Side-chain changes in a minibinder against a Chloroflexota methyltransferase-family protein

Target sequence: MNAVEDKDMSEFSDKVYEIVRRIPSGRVMTYGQIAALLGVPRAAREVGWALNSVPRGANVPCQRVVNRFGGLASGYGWGGQKAHKADLLPEGVEITDEFTVDLQKYQWFPDEKDLPDLQLSFIKREELDAKLQPSQEHLSPSGRRDRPKKKPDSPTLF

Starting binder sequence: MKYLTEEELEYYVEQLIKKGFNPSIELFYEYDDDGEVSMEDIKIFLMFKGRLDLYYELIEDDKKR

Folding the sequences together gives this model.
Amino acid sequence: MNAVEDKDMSEFSDKVYEIVRRIPSGRVMTYGQIAALLGVPRAAREVGWALNSVPRGANVPCQRVVNRFGGLASGYGWGGQKAHKADLLPEGVEITDEFTVDLQKYQWFPDEKDLPDLQLSFIKREELDAKLQPSQEHLSPSGRRDRPKKKPDSPTLF
Amino acid sequence: MKYLTEEELEYYVEQLIKKGFNPSIELFYEYDDDGEVSMEDIKIFLMFKGRLDLYYELIEDDKKR
């Protein structure tokens, strides 16, 4: 294994975890919002993977992070969206039958006083919405944000 | 950039399962990026899981096909 690569992932993850620890109970942030705060707005997928890889005993309230539509994670823990809801609901967050949270009501936008020890790019809601527009994703040199959509589903088992 | 079809991604997920590592395929789509998945994405994902060794096994297996 390349220990240098493990160190790089650990440093990124530690910053993600510190941000998430500071989210007030009863509030949420999005994966894209956290990526934008870190100055790497195109790394929302990596934020999600860091939160899916929390070391045992690290005490990171991952339930407070949802997607850009307020959707709970199907990959959350070992129980998916139901497990995510079970952890978030006791904090007083209303969750729809479709496993979504109202971001207008619950999304938290920290400022410098909330996270003084991190060099973050604090952003308001309007700025975040502009950074995540599809046209911005369309022009990515990596091509990751220009992906073709998945095919329509076949009938599922149950 | 080399993006995987759904069938190719499913193939690599099944290979990881055979190697004792069972990722949910949803982990590639649900974190505010729902586009196609590249081999680089699989590598970075496995790096976060501390299983970069499995990425190189996938690459070696491909050379033998």
């Amino acid at each position: 294994m390349n220990a240098v690569e493990d160190k790089d992932m650990s440093e990124f993850s530690d910053k993600v975890y510190e941000i998430v620890r500071r989210i007030p109970s009863g509030r949420v942030m999005t994966y894209g919002q956290i990526a934008a705060l870190l100055g790497v707005p195109r790394a929302a997928r990596e934020v999600g993977w860091a939160l899916n890889s929390v070391p045992r005993g690290a005490n990171v309230p991952c339930q407070r992070v949802v997607n850009r539509f307020g959707g709970l994670a199907s990959g959350y823990g070992w129980g998916g969206q139901k497990a995510h809801k079970a952890d978030l609901l006791p904090e007083g967050v209303e969750i729809t039958d479709e496993f979504t949270v109202d971001l207008q009501k619950y999304q938290w936008f920290p400022d410098e006083k909330d996270l003084p020890d991190l060099q973050l790019s604090f952003i308001k809601r309007e700025e975040l919405d502009a950074k995540l527009q599809p046209s911005q994703e369309h022009l990515s040199p990596s091509g990751r944000r220009d992906r073709p959509k998945k095919k329509p589903d076949s009938p599922t088992l149950f | 950039m080399k993006y995987l079809t759904e069938e190719e991604l499913e193939y690599y997920v099944e290979q990881l399962i055979k190697k004792g590592f069972n990722p949910s395929i949803e982990l590639f789509y649900e974190y505010d990026d729902d586009g196609e998945v590249s081999m680089e994405d699989i590598k970075i994902f496995l790096m976060f899981k501390g299983r970069l060794d499995l990425y190189y096994e996938l690459i070696e297996d491909d050379k033998k096909r």

The target was a Chloroflexota protein containing a methylated-DNA-[protein]-cysteine S-methyltransferase DNA binding domain. The site centred on target W49 and R45. The 65-residue binder laid I44, F45 and F48 of its second helix against target W49, while an acidic loop ran past target R45, Y31 and S74. All structures and binding outcomes described here were computed, and none came from an assay. Residues belong to the binder unless marked as the target's.

The first mutant combined the loop changes L27I and D34S. L27 had rested against target N52 and G75, and D34 had grazed target R45 and R68. The pair was expected to strengthen the complex and became the running best. I27 kept its backbone hydrogen bond to target W49 and now also packed against that residue, while S34 only brushed target R144. In the shifted pose, D33 reached target R68 and F69. Better cover of the tryptophan may have helped, although neither change was tried alone.

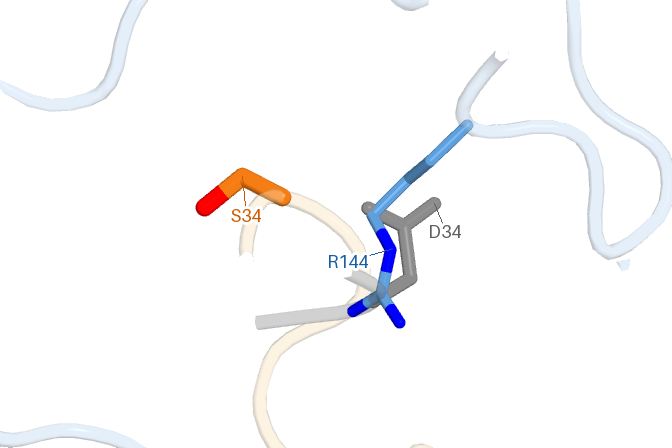
D34S near target R144, with the old binder laid onto the new pose (old side chain gray, new one orange, target residues blue). The close-ups each come from a single predicted structure, whose polar contacts are dashed; the text goes by what most predictions agree on, which may be fewer bonds.

The next mutant carried E26Q, I44T and F48I. In the running best, loop residue E26 formed a salt bridge with target R147, I44 lay on target W49, and F48 sat among target M9, F12, E46, W49 and A50. Binding dropped, per the model. The salt bridge disappeared, and I48 lost both target F12 and a backbone hydrogen bond to target S53. Isoleucine may have been too short to fill the space occupied by the ring.

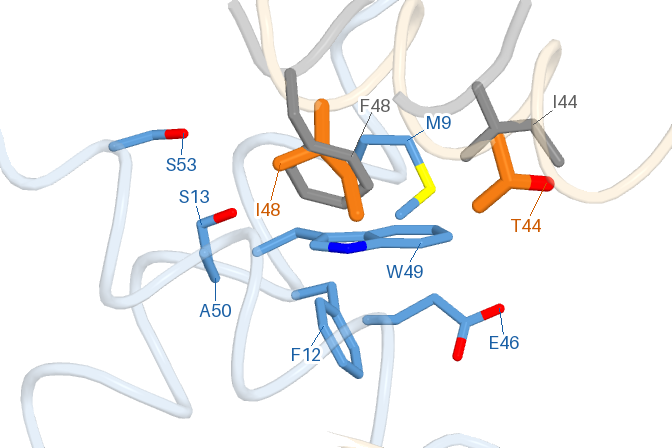
F48I and I44T with target M9, F12, E46 and W49.

I44T and F48I were then joined by F45Y, so that every change altered a helix residue touching target W49. With these changes made, the binder was predicted to bind worse. T44 and Y45 still met the tryptophan, but I48 reached neither target F12 nor A50. A smaller, more polar helix face probably suited this largely nonpolar patch less well.

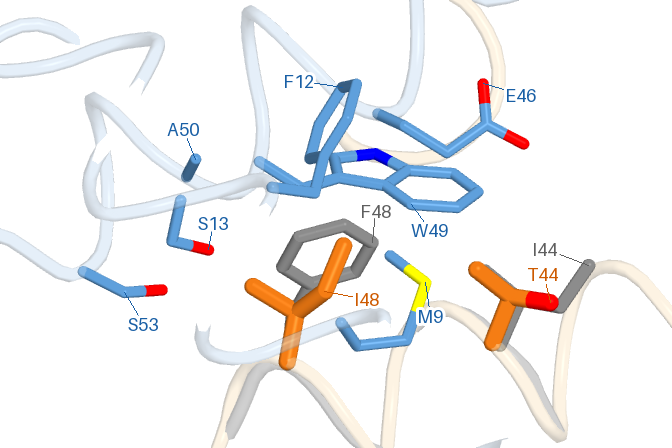
F48I and I44T with target F12, W49, A50 and S53.

Y31Q, E36N and I44V came next. In the loop, binder Y31 had touched target Y31, G48 and W49, and E36 had made a backbone hydrogen bond to target R45; in the helix, I44 had contacted target W49. For this combination, predicted binding improved, and all three changes were carried forward. Q31 exchanged target W49 for target R45, while N36 and V44 kept their predecessors' contacts. D41 settled against target W49, and E26 against target S74. Removing the bulky tyrosine may have let the binder seat differently around the tryptophan.

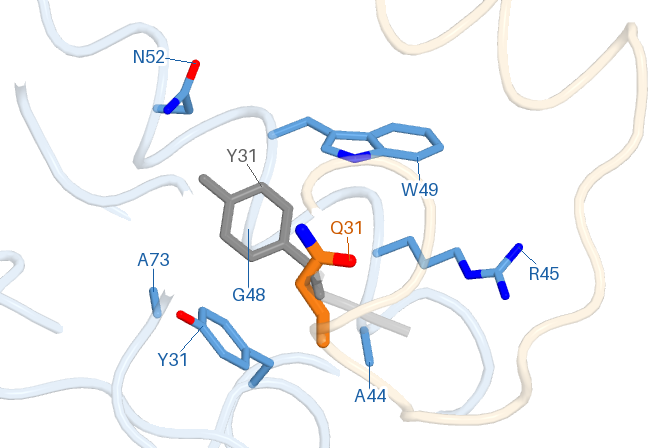
Y31Q with target Y31, R45, G48 and W49.

On this new running best, V13Y was paired with the reversion Q31Y. V13, in the first helix, had no persistent target contact, whereas Q31 lay against target Y31, R45 and G48. The mutant's computed affinity came out far behind. Y13 found no steady partner. Binder Y31 returned to target W49, and D41 left the tryptophan and sat near the like-charged target E46, suggesting that tyrosine imposed a less favorable seating.

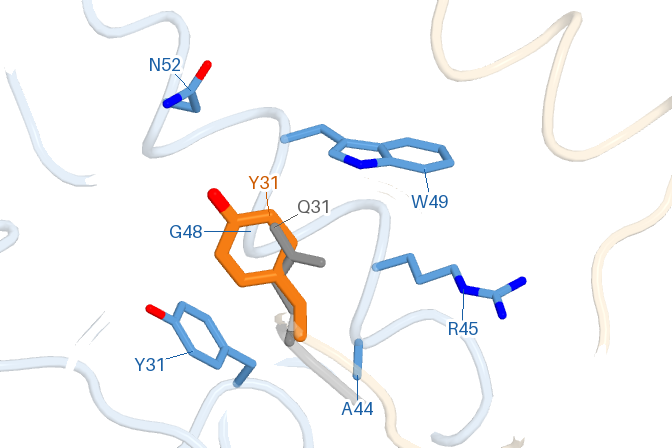
Q31Y with target Y31, G48, W49 and N52.

Q31Y was also combined with V44T, replacing the glutamine beside target R45 and the valine on target W49. The changes were expected to weaken the complex. T44 kept its contact, but as binder Y31 regained target W49, D41 again lost it and E26 left target S74. The same rearrangement in both reversions supported a preference for glutamine at position 31, although threonine may have contributed here.

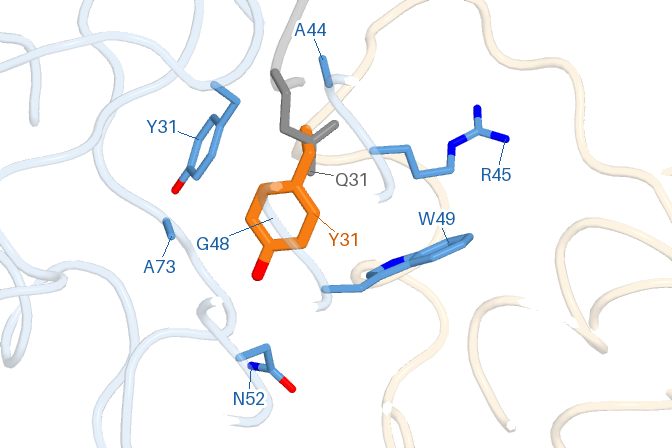
Q31Y with target Y31, R45, W49 and A73.

N36E and V44T altered a loop residue whose backbone bonded to target R45 and the valine touching target W49. Modelled binding fell sharply. Both contacts survived, and T44 added a hydrogen bond to target N2, but D32 lost its salt bridge to target R45 and Y29 left target P148. The cost may have come from the displaced loop or from placing a hydroxyl against the tryptophan.

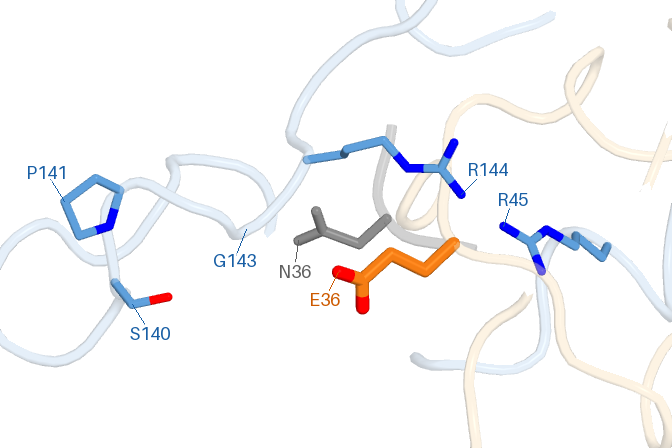
N36E with target R45, S140 and R144.

Another mutant carried N22H, F28I and F48H. In the loop, N22 had no lasting contact and F28 made a backbone hydrogen bond to target R45; F48 filled the patch around target M9, F12 and W49. With these replacements, the binder was predicted to bind far worse. It could not be placed reliably, so no new contacts could be read. Histidine, smaller and more polar than phenylalanine, plausibly fitted that patch poorly.

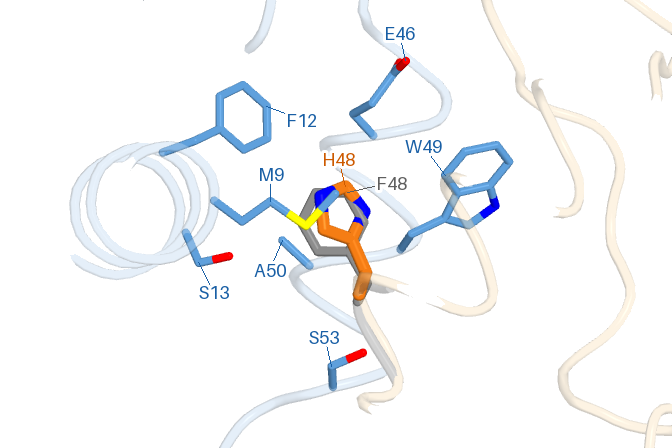
F48H laid onto the earlier pose, with target M9, F12 and W49.

E26Q and F48I were revisited without a change at position 44. E26 now rested on target S74, and F48 still spanned the patch from target M9 to A50. Here predicted binding worsened greatly, and no dependable arrangement emerged. Every mutant lacking F48 had fallen behind, which pointed to the ring as an anchor, though it was never changed alone.

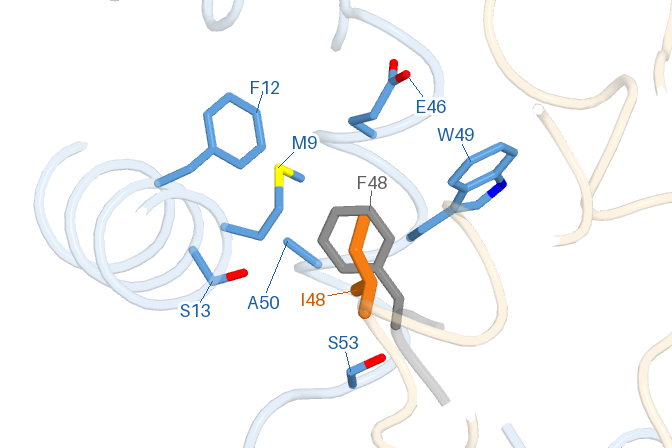
F48I with target M9, F12, W49 and A50.

E6Y, E26D and Y29F were made together. E6, in the first helix, had touched target R147 and P148, E26 had touched target S74, and the loop's Y29 had hydrogen-bonded to the backbone of target P148. Predicted affinity ended far below that of the running best. D26 gained a hydrogen bond to target S74, but Y6 had no stable contact and F29 merely grazed target R45. Losing the acid and the tyrosine hydroxyl probably released the target's basic C-terminal stretch.

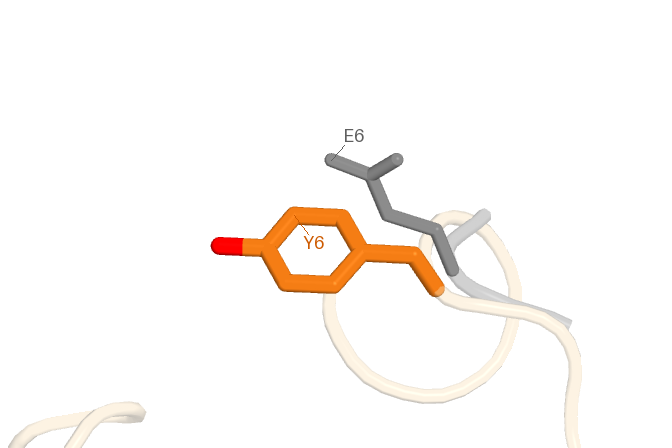
E6Y, with the old binder laid onto the new pose.

Y3W, E6V and D41I followed. Y3, near the binder's N terminus, had no regular partner; E6 lay on target R147 and P148; and D41 paired with target R45 while touching target W49. The set was expected to weaken the complex greatly. Its geometry was uncertain, but removing acidic groups that faced arginines offered a plausible explanation.

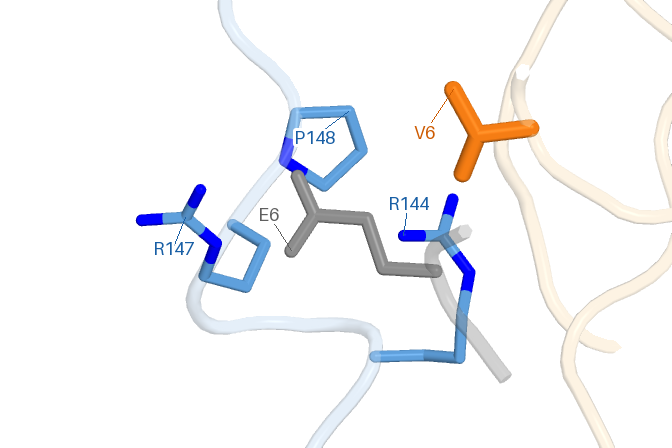
E6V laid onto the earlier pose, with target R144, R147 and P148.

V44T and F45Y each introduced a hydroxyl into a helix side chain lying on target W49. Binding dropped steeply in the model. Both new residues still touched the tryptophan, while Y29 slipped off target P148 and S34 lost a hydrogen bond to target R45. The local contacts did not explain the size of the loss, though burying hydroxyls without partners may have been costly.

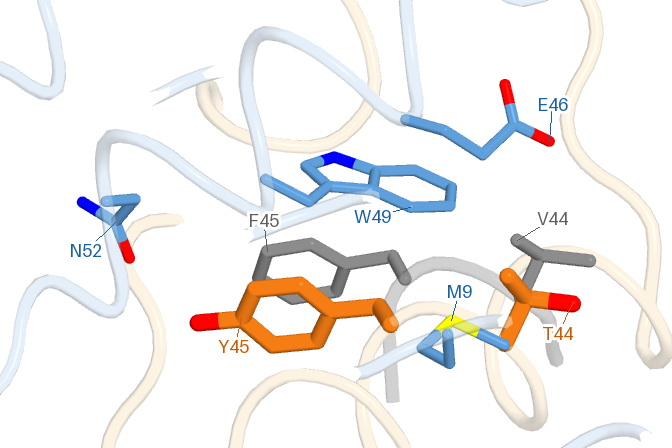
V44T and F45Y with target M9, E46, W49 and N52.

E6Q and V44R neutralized the residue beside target R147 and P148 and put a positive charge where valine had met target W49. So altered, the binder was predicted to bind far worse. Yet R44 formed salt bridges with target D6 and E46 and bonded to the backbone of target V4, and Q6 hydrogen-bonded to target R145. These gains did not account for the outcome. Lost packing on target P148, or the cost of stripping water from arginine, may have outweighed them.

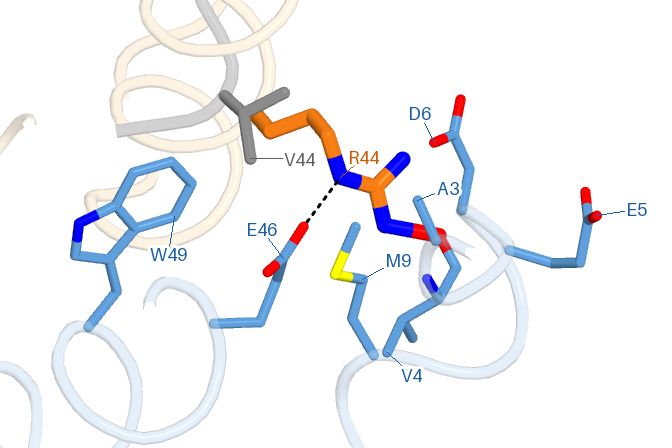
V44R with target V4, D6, E46 and W49.

L4A and D33S shortened an N-terminal residue with no sustained contact and a loop residue lying against target F69. For this pair, computed binding worsened markedly, with no trustworthy placement on the target. D33 may have helped shape the loop or match the basic surface nearby, but a role for L4 in the binder's own fold could not be excluded.

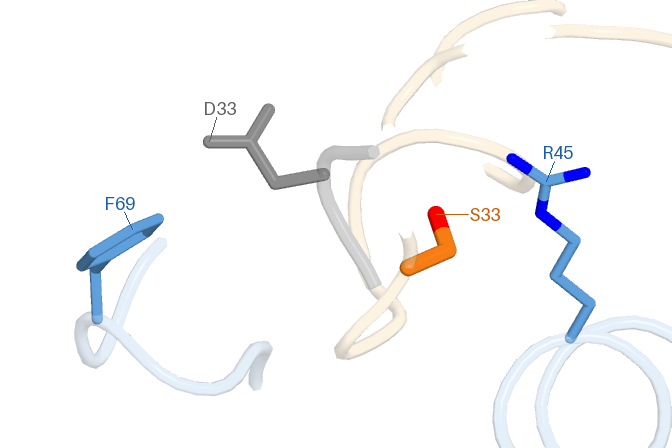
D33S laid onto the earlier pose, with target R45 and F69.

The next mutant combined E6R, S24L and D41N. E6 had adjoined target R147 and P148, the loop's S24 had brushed target S74 and G75, and D41 had formed a salt bridge with target R45. Modelled affinity trailed the running best by a wide margin, and the binding mode was unresolved. Making the binder more positive probably worked against it at this arginine-rich site.

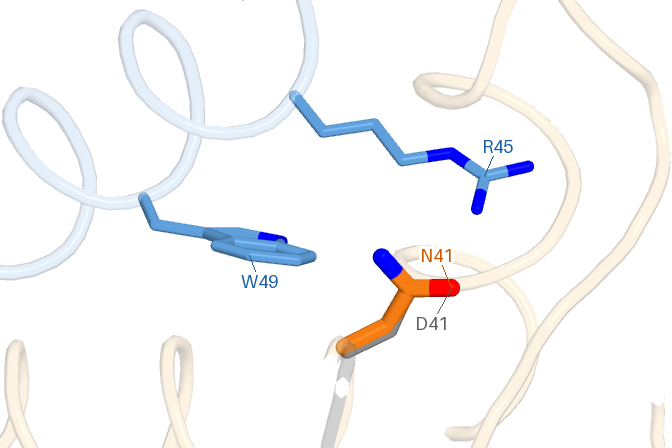
D41N laid onto the earlier pose, with target R45 and W49.

I17N and K49M changed a first-helix residue without a steady target contact and a second-helix lysine that hydrogen-bonded to the side chain and backbone of target N52. They were expected to weaken the complex substantially. M49 lay against target W49, N52 and S53 but could not donate those bonds, and I27 lost target N52. Nonpolar contact seemed a poor substitute, although N17 might also have disturbed the binder's core.

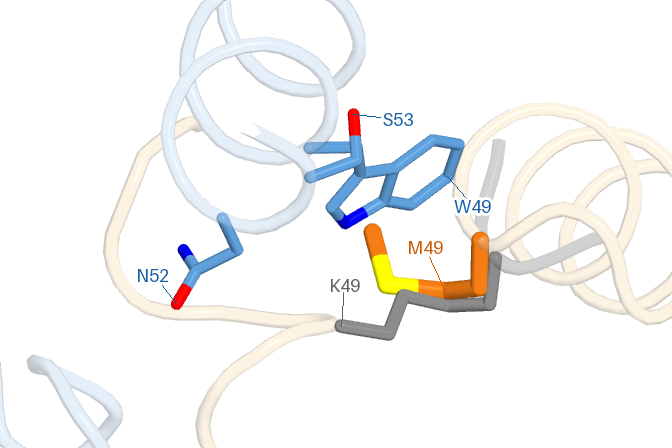
K49M with target W49, N52 and S53.

F28I, E30G and D33A all fell in the loop. The F28 backbone had bonded to target R45, E30 to the backbone of target S74 and G75, and D33 had touched target F69. Binding fell heavily, per the model, and the new contacts could not be assigned. Glycine and alanine removed carboxylates, and glycine probably also made the loop more flexible and costlier to order.

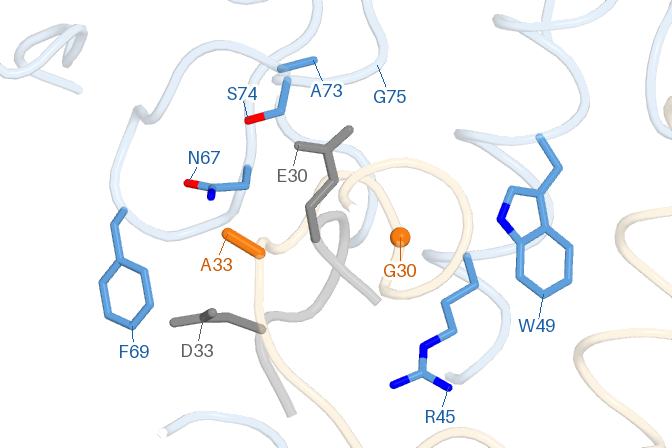
E30G and D33A laid onto the earlier pose, with target F69, A73, S74 and G75.

N22M, E26I and M47L were then combined. N22 had lacked a consistent partner, E26 had met target S74, and M47, in the second helix, had lain against target E5 and M9. With these changes, the binder was predicted to bind much more weakly, and no reliable structure of the complex resulted. Exposed nonpolar loop residues, lost negative charge or leucine's different shape could each have been responsible.

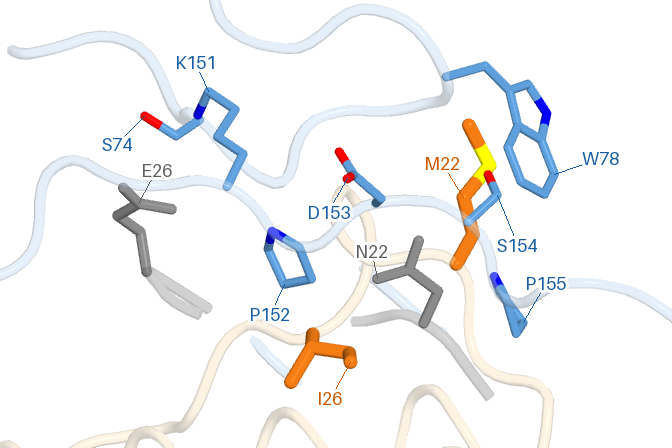
E26I and N22M laid onto the earlier pose, with target S74, W78, K151 and P152.

F28M and Q31L replaced the residue whose backbone bonded to target R45 and the glutamine among target Y31, R45 and G48. The predicted consequence was much poorer binding, with the binder's position left uncertain. As with tyrosine, the result was consistent with a preference for a slim, polar amide at position 31, although the loss of the F28 ring could not be separated from it.

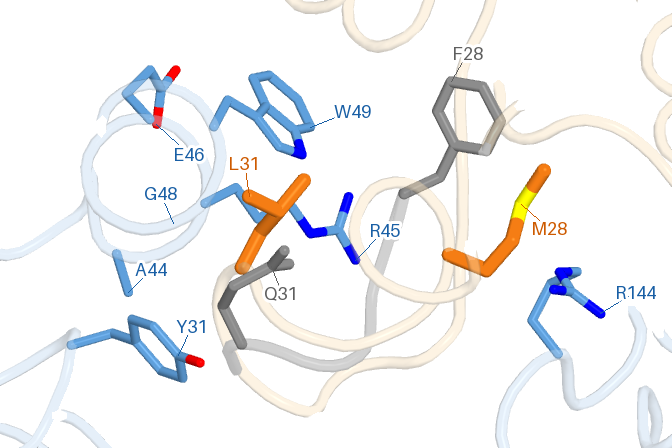
Q31L and F28M laid onto the earlier pose, with target Y31, R45, G48 and W49.

The best design overall was the fourth mutant, which carried L27I, Y31Q, D34S, E36N and I44V. It was predicted to bind far better than the starting design, and its interface was modelled with confidence.

Final binder sequence: MKYLTEEELEYYVEQLIKKGFNPSIEIFYEQDDSGNVSMEDIKVFLMFKGRLDLYYELIEDDKKR

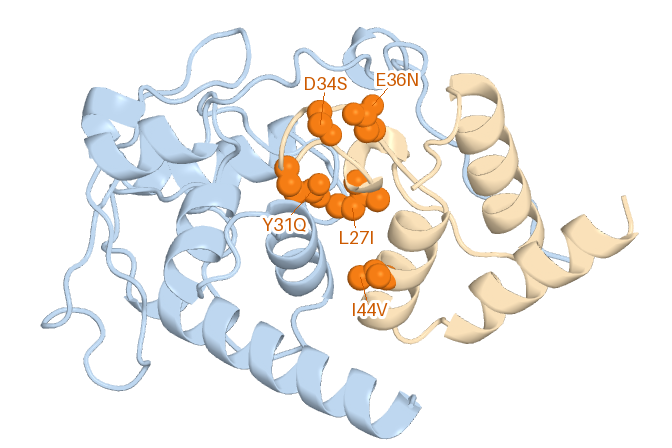
The whole final complex, with the target pale blue, the binder pale orange and side chains that differ from the start as orange spheres.

Because changes were always made in groups, preferences at single positions remained inferences. The predictions favored a nonpolar surface around target W49, built from branched aliphatic residues at I27 and V44 and phenylalanines at positions 45 and 48, with F48 extending to target M9, F12 and A50. Around target R45 they favored polar partners: salt bridges from D32 and D41, supported by Q31, S34 and N36. At the margins, the favored design held the backbone of target S74 and G75 with the E30 carboxylate, target N52 with the K49 amine, target F69 with D33, and the stretch at target R147 and P148 with E6 and Y29.

The predictions disfavored mutants that shrank F48, put hydroxyls or a charge on the helix face at positions 44 and 45, placed tyrosine or leucine at position 31, or removed the acids and hydrogen-bonding groups around the site. Extra polar contacts were not enough to offset such changes. What they favored was a compact hydrophobic patch on the target's tryptophan, bordered by acidic and polar residues suited to its arginines.